A phenylalanine on a helix of the target, a polymerase beta nucleotidyltransferase domain-containing protein, offers its aromatic ring to a 90-residue minibinder. One turn along lies a glycine, and nearby runs a strand with acidic residues in and beside it.

Target sequence: MKKEVLERELAKIIRIGKDFGVEKVLLFGSCLEEVESAQDIDIAVKGVKPERFFEMYGKILGVVDSEVDLIPLEDAREHFAKRILEKGRLIYGK

Starting binder sequence: SLELIRLGREFLDAVEEFLRENGIKKKPLQRMIEEARENLGDEEKAMRELSHLVGIVDGAYADRSEKLKRAADALQAEIDRLEAERAAAQ

Folding the sequences together gives this model.
Amino acid sequence: MKKEVLERELAKIIRIGKDFGVEKVLLFGSCLEEVESAQDIDIAVKGVKPERFFEMYGKILGVVDSEVDLIPLEDAREHFAKRILEKGRLIYGK
Amino acid sequence: SLELIRLGREFLDAVEEFLRENGIKKKPLQRMIEEARENLGDEEKAMRELSHLVGIVDGAYADRSEKLKRAADALQAEIDRLEAERAAAQ
């Protein structure tokens, strides 16, 4: 995936995340280190109401061309969530 | 519930048809559809997994297909009815 394409897709994901009130959006996985060979965009979000998460995911899937894996940090196993928070790239929030 | 299974199958078929007709290939969505279809016989799992897919469809596609919107709305109505019955039984 070209870096320019990734940046455009991330902008869409962040915009939609803001509409749903996300606290944090983090990029992790292969797009973080090896963008050119990455086939999926791995995103973790924090602060979305559980009942609205799948609607938000749908909005994202409706506007992005790339494959996106979206997970709520609240549902990730503790060690995986900690690793994402420590090693991921915070692309929105504090 | 036989009605949940029927409406669930109709909804899943409508989603797959919509995706095919529009050339949409999303692996996470395909996995969710496959799992929901596999679990139609387990009412609790079906209600949860189909509700997740209705949310995705509402966010992504329902305004682009009247058939898909109707299938999603009918399914959600049956899920809501079943949830009300389970709450009243407790």

At the start, the binder's third helix lies against target Phe54 and Gly58. Its second helix also meets Phe54 and, with the preceding loop, reaches target Val64, Glu67 and Asp69. All structures and binding effects here are computed rather than measured, so they may be mistaken.

## Ile56→Asn

Binder Ile56, in the third helix, rests against target Phe54 and Gly58. Would Ile56→Asn strengthen the binder's grip?

No, the predicted grip is far weaker, and no reliable bound arrangement emerges. Asparagine is close to isoleucine in size, but burying its polar amide on this nonpolar patch probably costs hydrogen bonds to water.

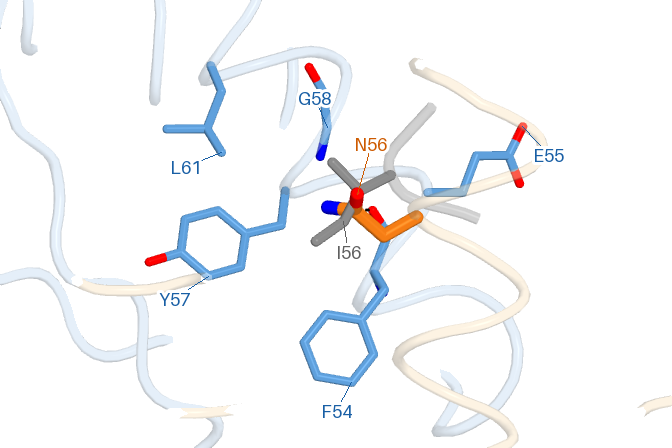
Ile56→Asn, with the old side chain in gray, the new one in orange, and target residues including Phe54 and Gly58 in blue. In every panel, a dashed line is a polar contact in that particular model; some don't hold up in repeat predictions, and the text doesn't count them.

## His52→Ile and Gly59→Tyr

In the binder's third helix, His52 leans on target Phe54, while Gly59 grazes target Glu55, Gly58 and Lys59. In which direction does binding move with His52→Ile and Gly59→Tyr?

Predicted binding moves steeply downward, and the mutant cannot be placed with confidence. A tyrosine may not fit where glycine sits so near the target helix, though losing the histidine could also matter.

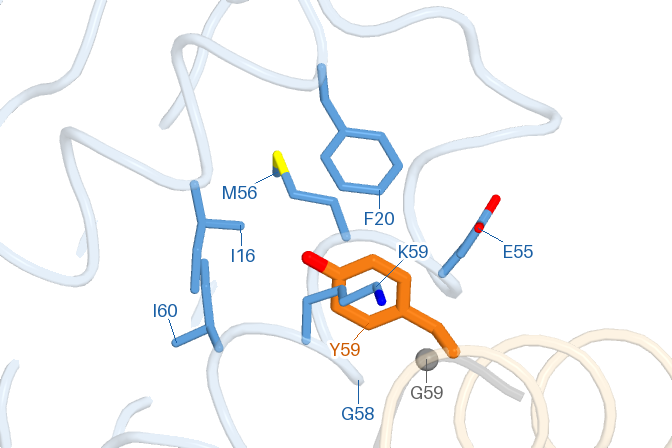
Gly59→Tyr, laid onto the earlier design's pose, near target Glu55, Gly58 and Lys59.

## Lys25→Val and Ala60→Glu

Binder Lys25, in the loop, brushes target Glu67, and Ala60, in the third helix, sits against target Gly58. Do Lys25→Val and Ala60→Glu leave affinity intact?

No, predicted affinity drops sharply, with no dependable pose. Alanine facing glycine lets helices approach closely, so a longer, charged glutamate is the likelier culprit, but the two effects cannot be separated.

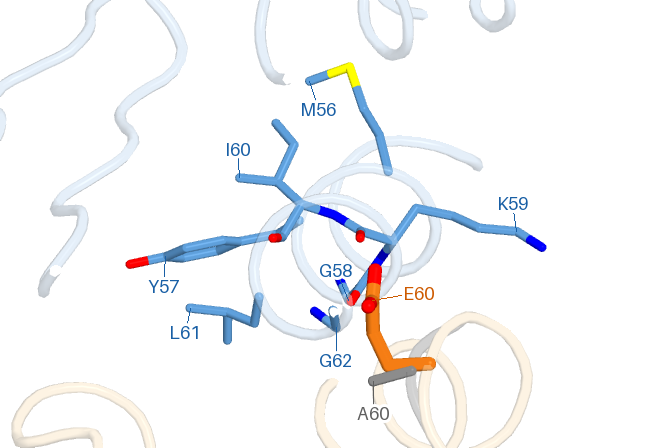
Ala60→Glu, laid onto the earlier design's pose, near target Gly58, Leu61 and Gly62.

## Lys27→Leu and Met32→Leu

In the binder's second helix, Lys27 lies along target Glu67 and hydrogen-bonds to it through its own backbone, while Met32 contacts target Phe54. What do Lys27→Leu and Met32→Leu do to affinity?

They reduce predicted affinity. Leu27 only skims Glu67, without the hydrogen bond, and Leu32 has no lasting contact with the target. Branched leucine may lack the reach and flexibility of the residues it replaces.

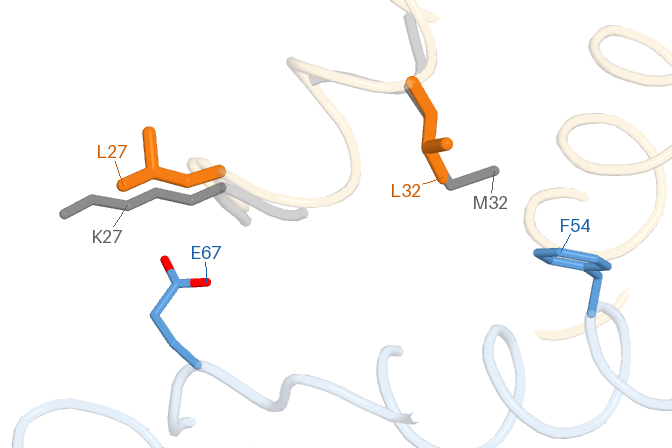
Lys27→Leu and Met32→Leu, with target Phe54 and Glu67.

## Gly55→Pro

Binder Gly55, in the third helix, scarcely reaches target Phe54 and Glu55. Does Gly55→Pro weaken or strengthen binding?

It strengthens predicted binding, and this mutant replaces the starting sequence as the best design so far. Pro55 fits against both target residues, while binder Ile56 gains contact with target Tyr57 and binder Ala60 with target Leu61. Proline often disrupts helices, but here its compact ring seems to fill space that glycine leaves empty.

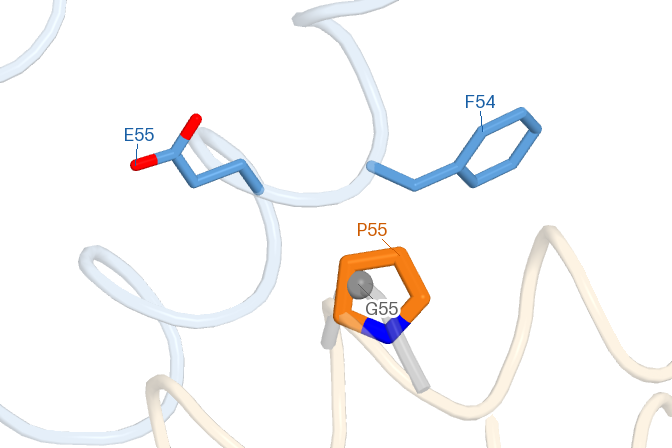
Gly55→Pro beside target Phe54 and Glu55.

## Pro55→Ser and Ile56→Pro

Binder Pro55 now meets target Phe54 and Glu55, and its neighbor Ile56 covers target Phe54, Tyr57 and Gly58. After Pro55→Ser and Ile56→Pro, does binding go down?

Yes, predicted binding falls a long way, and no convincing complex forms. Serine offers less nonpolar surface, while proline at 56 removes the isoleucine side chain and may distort the helix. Either could contribute.

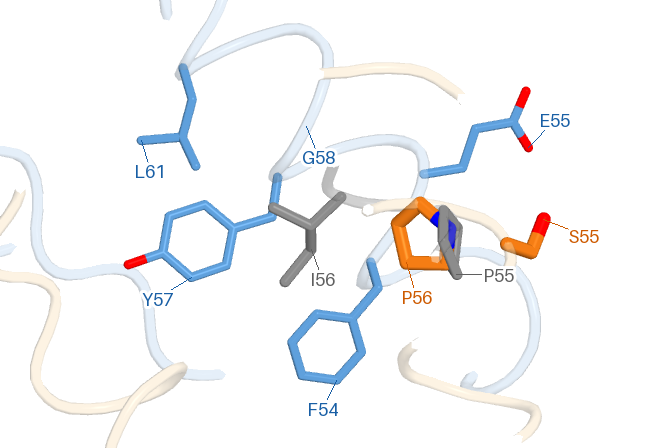
Pro55→Ser and Ile56→Pro, with target Phe54, Glu55, Tyr57 and Gly58.

## Lys26→Arg

In the best design so far, binder loop residue Lys26 hydrogen-bonds to the backbone of target Ser66. Would Lys26→Arg tighten the grip?

No, predicted binding stays roughly where it is, and lysine is retained. Arginine bonds to the backbone of target Leu61, Val64 and Ser66 and rests on Leu61. The cost of immobilizing a long, well-hydrated side chain may cancel the added bonds.

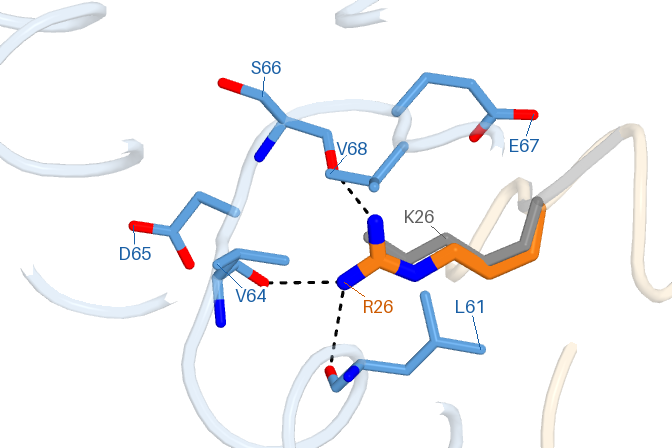
Lys26→Arg near target Leu61, Val64 and Ser66.

## Lys26→His

Binder Lys26 therefore still has its bond to the backbone of target Ser66. Which way, if any, does Lys26→His shift binding?

Upward: predicted binding improves, making this the best design so far. His26 nestles against target Leu61 and Glu67 and hydrogen-bonds to the backbone of target Val68, while binder Pro28 gains contact with Glu67. A compact ring that can both pack and bond to the strand may suit this spot better than flexible lysine or arginine.

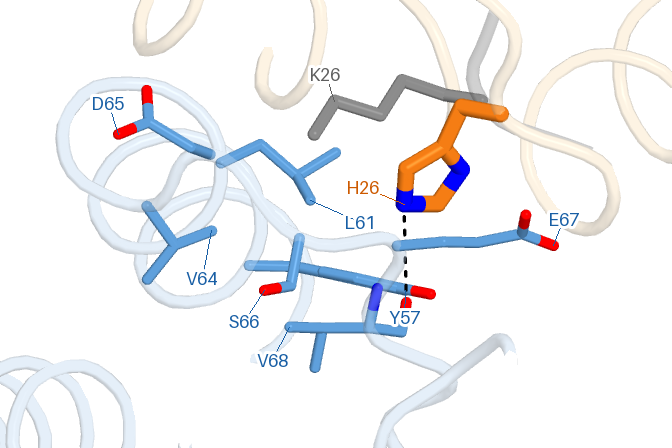
Lys26→His among target Leu61, Glu67 and Val68.

## Met32→Arg

Binder Met32, in the second helix, now makes only glancing contact with target Phe54. Does Met32→Arg preserve affinity?

No, computed affinity drops, so methionine stays. Arginine does settle against Phe54, but packing is lost between binder Lys27 and target Glu67, and between binder Ile56 and target Gly58. The larger side chain may gain its contact by nudging the rest of the interface out of place.

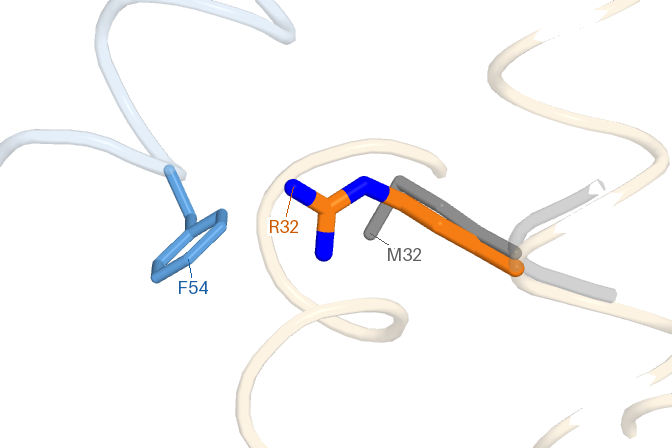
Met32→Arg beside target Phe54.

## Leu19→Met and His52→Gln

Binder Leu19, in the first helix, has no regular contact with the target, whereas binder His52 lies against target Phe54. What do Leu19→Met and His52→Gln do to affinity?

They leave predicted affinity about the same, and neither is kept. Met19 stays off the interface and Gln52 maintains the Phe54 contact, although binder Ala60 loses its packing with target Gly58. Glutamine's flat amide may stand in for the histidine ring.

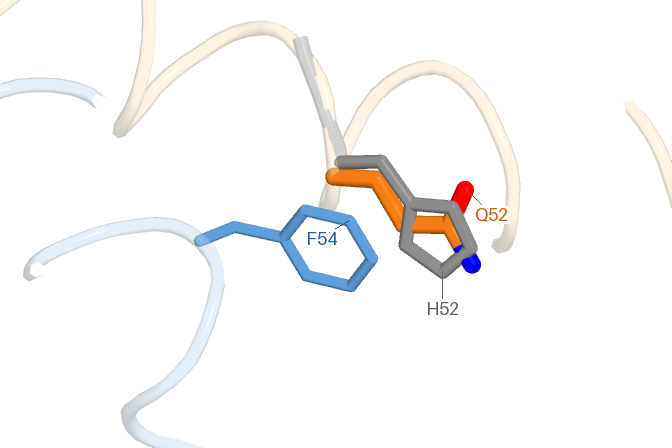
His52→Gln beside target Phe54.

## Lys25→His and His52→Val

Binder Lys25 lightly touches target Glu67 from the loop, and binder His52 rests on target Phe54. Do Lys25→His and His52→Val weaken or strengthen binding?

They greatly weaken predicted binding. The new residues keep those same contacts, yet binder Pro28, Pro55 and Ile56 lose their packing with target Asp69, Glu55 and Gly58, respectively. Valine branches close to the backbone and may reseat the helix. The earlier Ile52 mutant fits that idea, but both carry a second replacement.

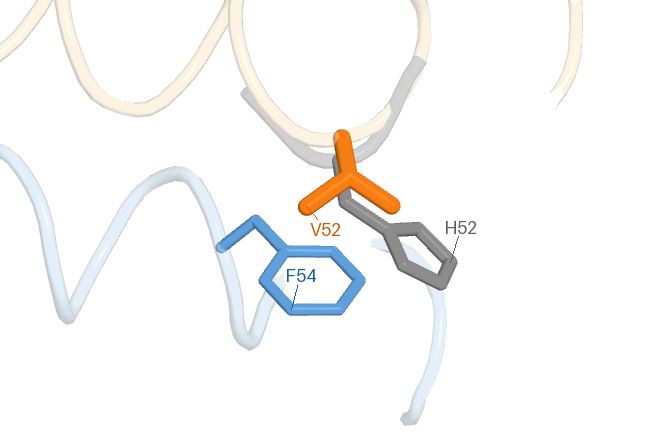
His52→Val beside target Phe54.

## Ile56→Val and Gly59→Arg

Binder Ile56 spans target Phe54, Tyr57 and Gly58, while binder Gly59, a turn along, just reaches target Gly58, Lys59 and Gly62. Does binding fall after Ile56→Val and Gly59→Arg?

Yes, it is predicted to fall drastically, leaving no trustworthy pose. Valine trims a central nonpolar contact, and arginine, like tyrosine before it, may be too bulky for position 59. The share due to each is unknown.

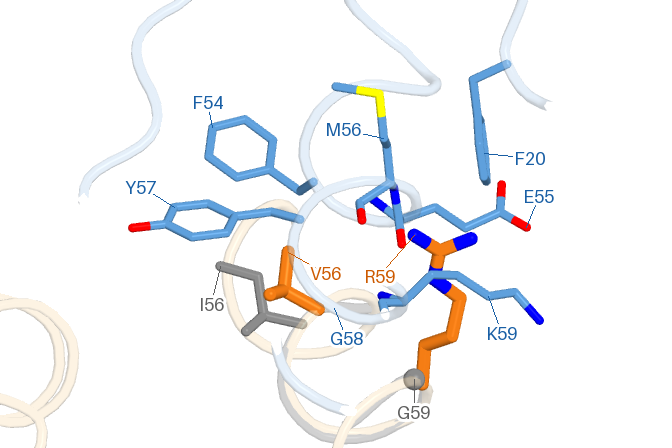
Ile56→Val and Gly59→Arg, laid onto the earlier design's pose, with target Phe54, Tyr57, Gly58 and Lys59.

## His52→Gln

Binder His52 still sits against target Phe54. Would His52→Gln on its own strengthen the grip?

No, modelled binding is about level, and histidine remains. Glutamine again lies against the ring, which suggests that this contact does not require an aromatic partner.

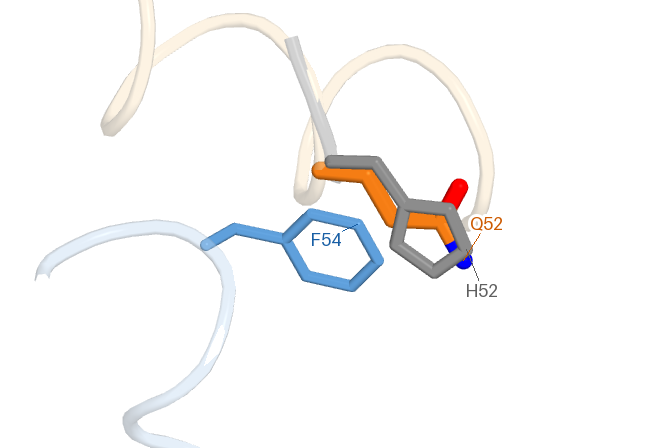
The single replacement His52→Gln, with target Phe54.

## Lys25→Arg and Pro55→Val

Binder Lys25 grazes target Glu67, and binder Pro55 presses on target Phe54 and Glu55. In which direction do Lys25→Arg and Pro55→Val move binding?

In neither: predicted binding is much the same, and the pair is not adopted. Arg25 still only grazes Glu67, Val55 keeps proline's contacts, and binder His26 gains contact with target Tyr57. Proline's advantage over glycine therefore probably comes from modest nonpolar bulk more than from its unusual backbone.

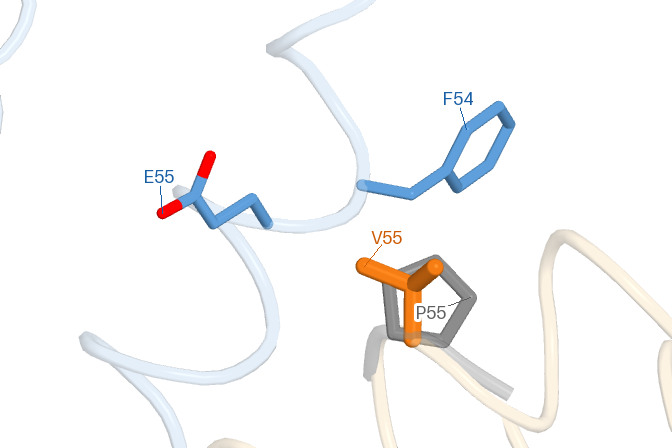
Pro55→Val beside target Phe54 and Glu55.

## Ile56→Met and Ala60→Leu

Binder Ile56 contacts target Phe54, Tyr57 and Gly58. Binder Ala60 tucks against target Gly58 and Leu61, with a backbone-to-backbone hydrogen bond to Gly58. Is affinity intact after Ile56→Met and Ala60→Leu?

No, expected affinity plunges, and the binder has no well-defined place on the target. Both new residues are nonpolar, so shape is the likely problem. Leucine in particular could pry apart backbones close enough to bond, although it is not tested alone.

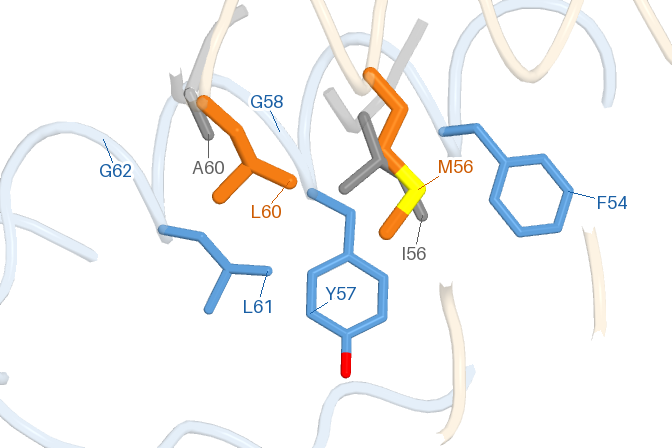
Ile56→Met and Ala60→Leu, with target Phe54, Tyr57, Gly58 and Leu61.

## Pro28→Lys and Glu83→Ala

Binder Pro28, in the second helix, rests against target Glu67 and Asp69, while Glu83, in the fourth helix, has no stable target contact. What do Pro28→Lys and Glu83→Ala do to affinity?

They raise predicted affinity, and both enter the best design so far. Lys28 lies along target Asp69, forms a salt bridge with it and hydrogen-bonds to the backbone of target Leu70. Ala83 remains off the interface. Pairing a positive charge with the acidic strand is the likely explanation, though no mutant isolates it.

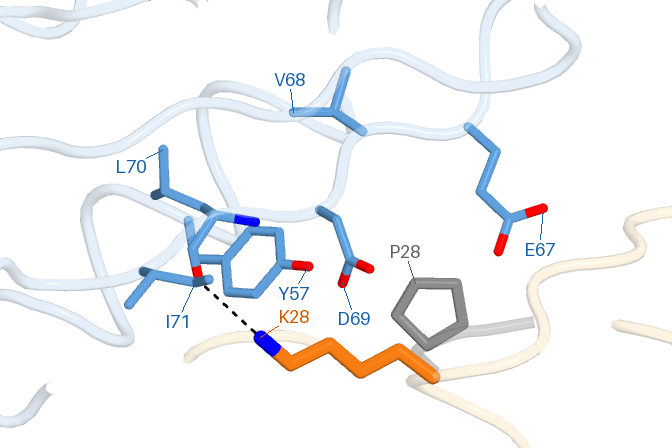
Pro28→Lys near target Glu67, Asp69 and Leu70.

## Glu34→Arg

Binder Glu34, in the second helix, makes no sustained contact with the target. After Glu34→Arg, does binding go down?

No, predicted binding stays about level, and the replacement is not carried forward. Arginine finds no steady partner either, so the charge reversal is probably too far from the target's acidic residues to matter.

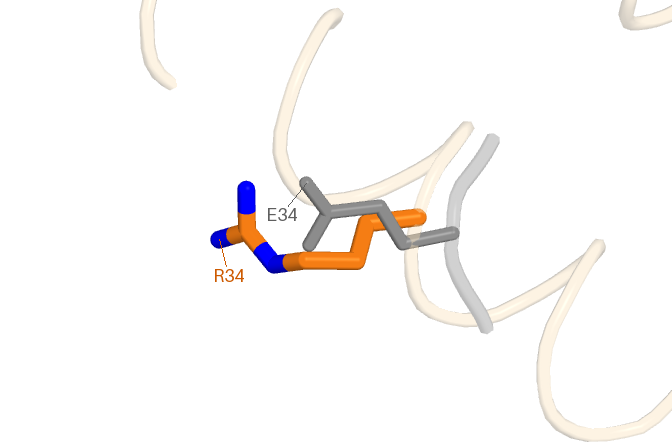
Glu34→Arg, with no target residue close enough to be drawn.

## His52→Gln and Asp63→Glu

In the binder's third helix, His52 contacts target Phe54, while Asp63 has no consistent partner on the target. Would His52→Gln with Asp63→Glu give a firmer grip?

No, computed binding hardly changes, and neither is kept. Gln52 once more appears to substitute for histidine against Phe54, and the extra length of Glu63 brings no lasting contact.

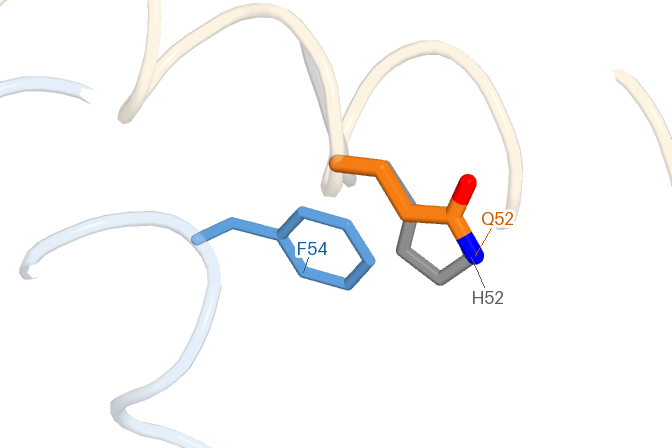
His52→Gln next to target Phe54.

## Lys27→Arg

Binder Lys27, at the start of the second helix, hydrogen-bonds through its backbone to target Glu67. Which way does binding go with Lys27→Arg?

There is no clear predicted change, so lysine stays. Arginine makes the same backbone bond. Since the Leu27 double mutant loses that bond, a long, positive side chain may help position it, but this is uncertain.

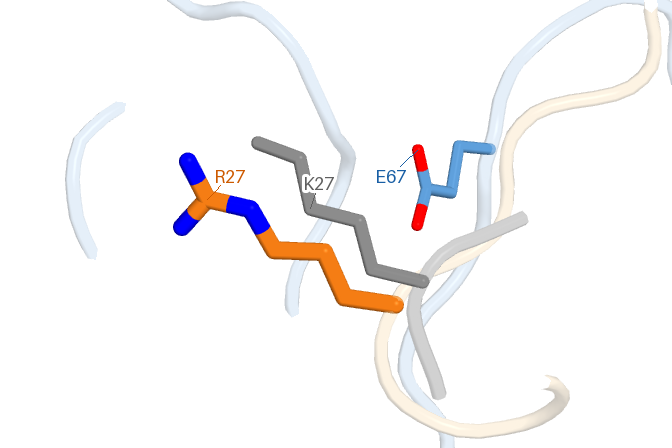
Lys27→Arg beside target Glu67.

## The resulting design

The best design overall carries Lys26→His, Pro28→Lys, Gly55→Pro and Glu83→Ala. It is predicted to bind far better than the starting design, and its interface is modelled with confidence.

Final binder sequence: SLELIRLGREFLDAVEEFLRENGIKHKKLQRMIEEARENLGDEEKAMRELSHLVPIVDGAYADRSEKLKRAADALQAEIDRLAAERAAAQ

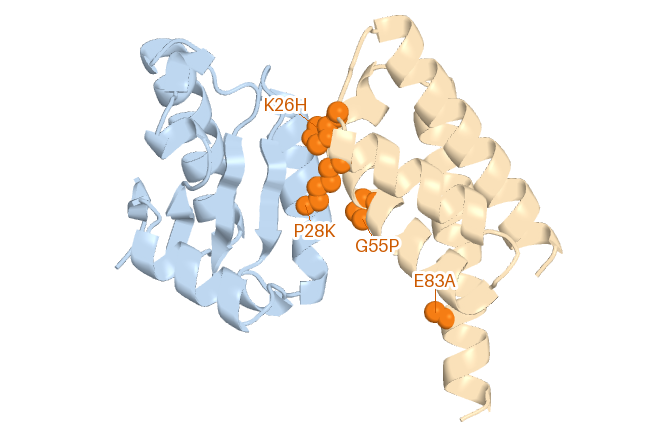
The final complex, with the target in pale blue, the binder in pale orange, and side chains that differ from the start as orange spheres.

## What this target wants

Against the target helix, the predictions favor a close, mostly nonpolar fit. Binder Ile56 covers target Phe54 and Tyr57, and small Ala60 sits against target Gly58 and Leu61, near enough for a backbone hydrogen bond to the glycine. Binder position 55 suits a compact nonpolar residue such as proline or valine, and position 52 accepts histidine or glutamine beside target Phe54.

Along the target's loop and strand, they favor polar groups that reach the backbone and the acidic side chains. Binder His26 bonds to the backbone of target Val68, the backbone of binder Lys27 bonds to target Glu67, and binder Lys28 engages target Asp69 and the backbone of Leu70.

The predictions argue most directly against polar asparagine at binder position 56 and arginine at 32. Paired replacements also caution against larger residues at 59 or 60, other shapes at 56, valine or isoleucine at 52, and leucines at 27 and 32. Replacements away from the interface show no clear benefit of their own, and extra contacts at one position do not guarantee stronger predicted binding.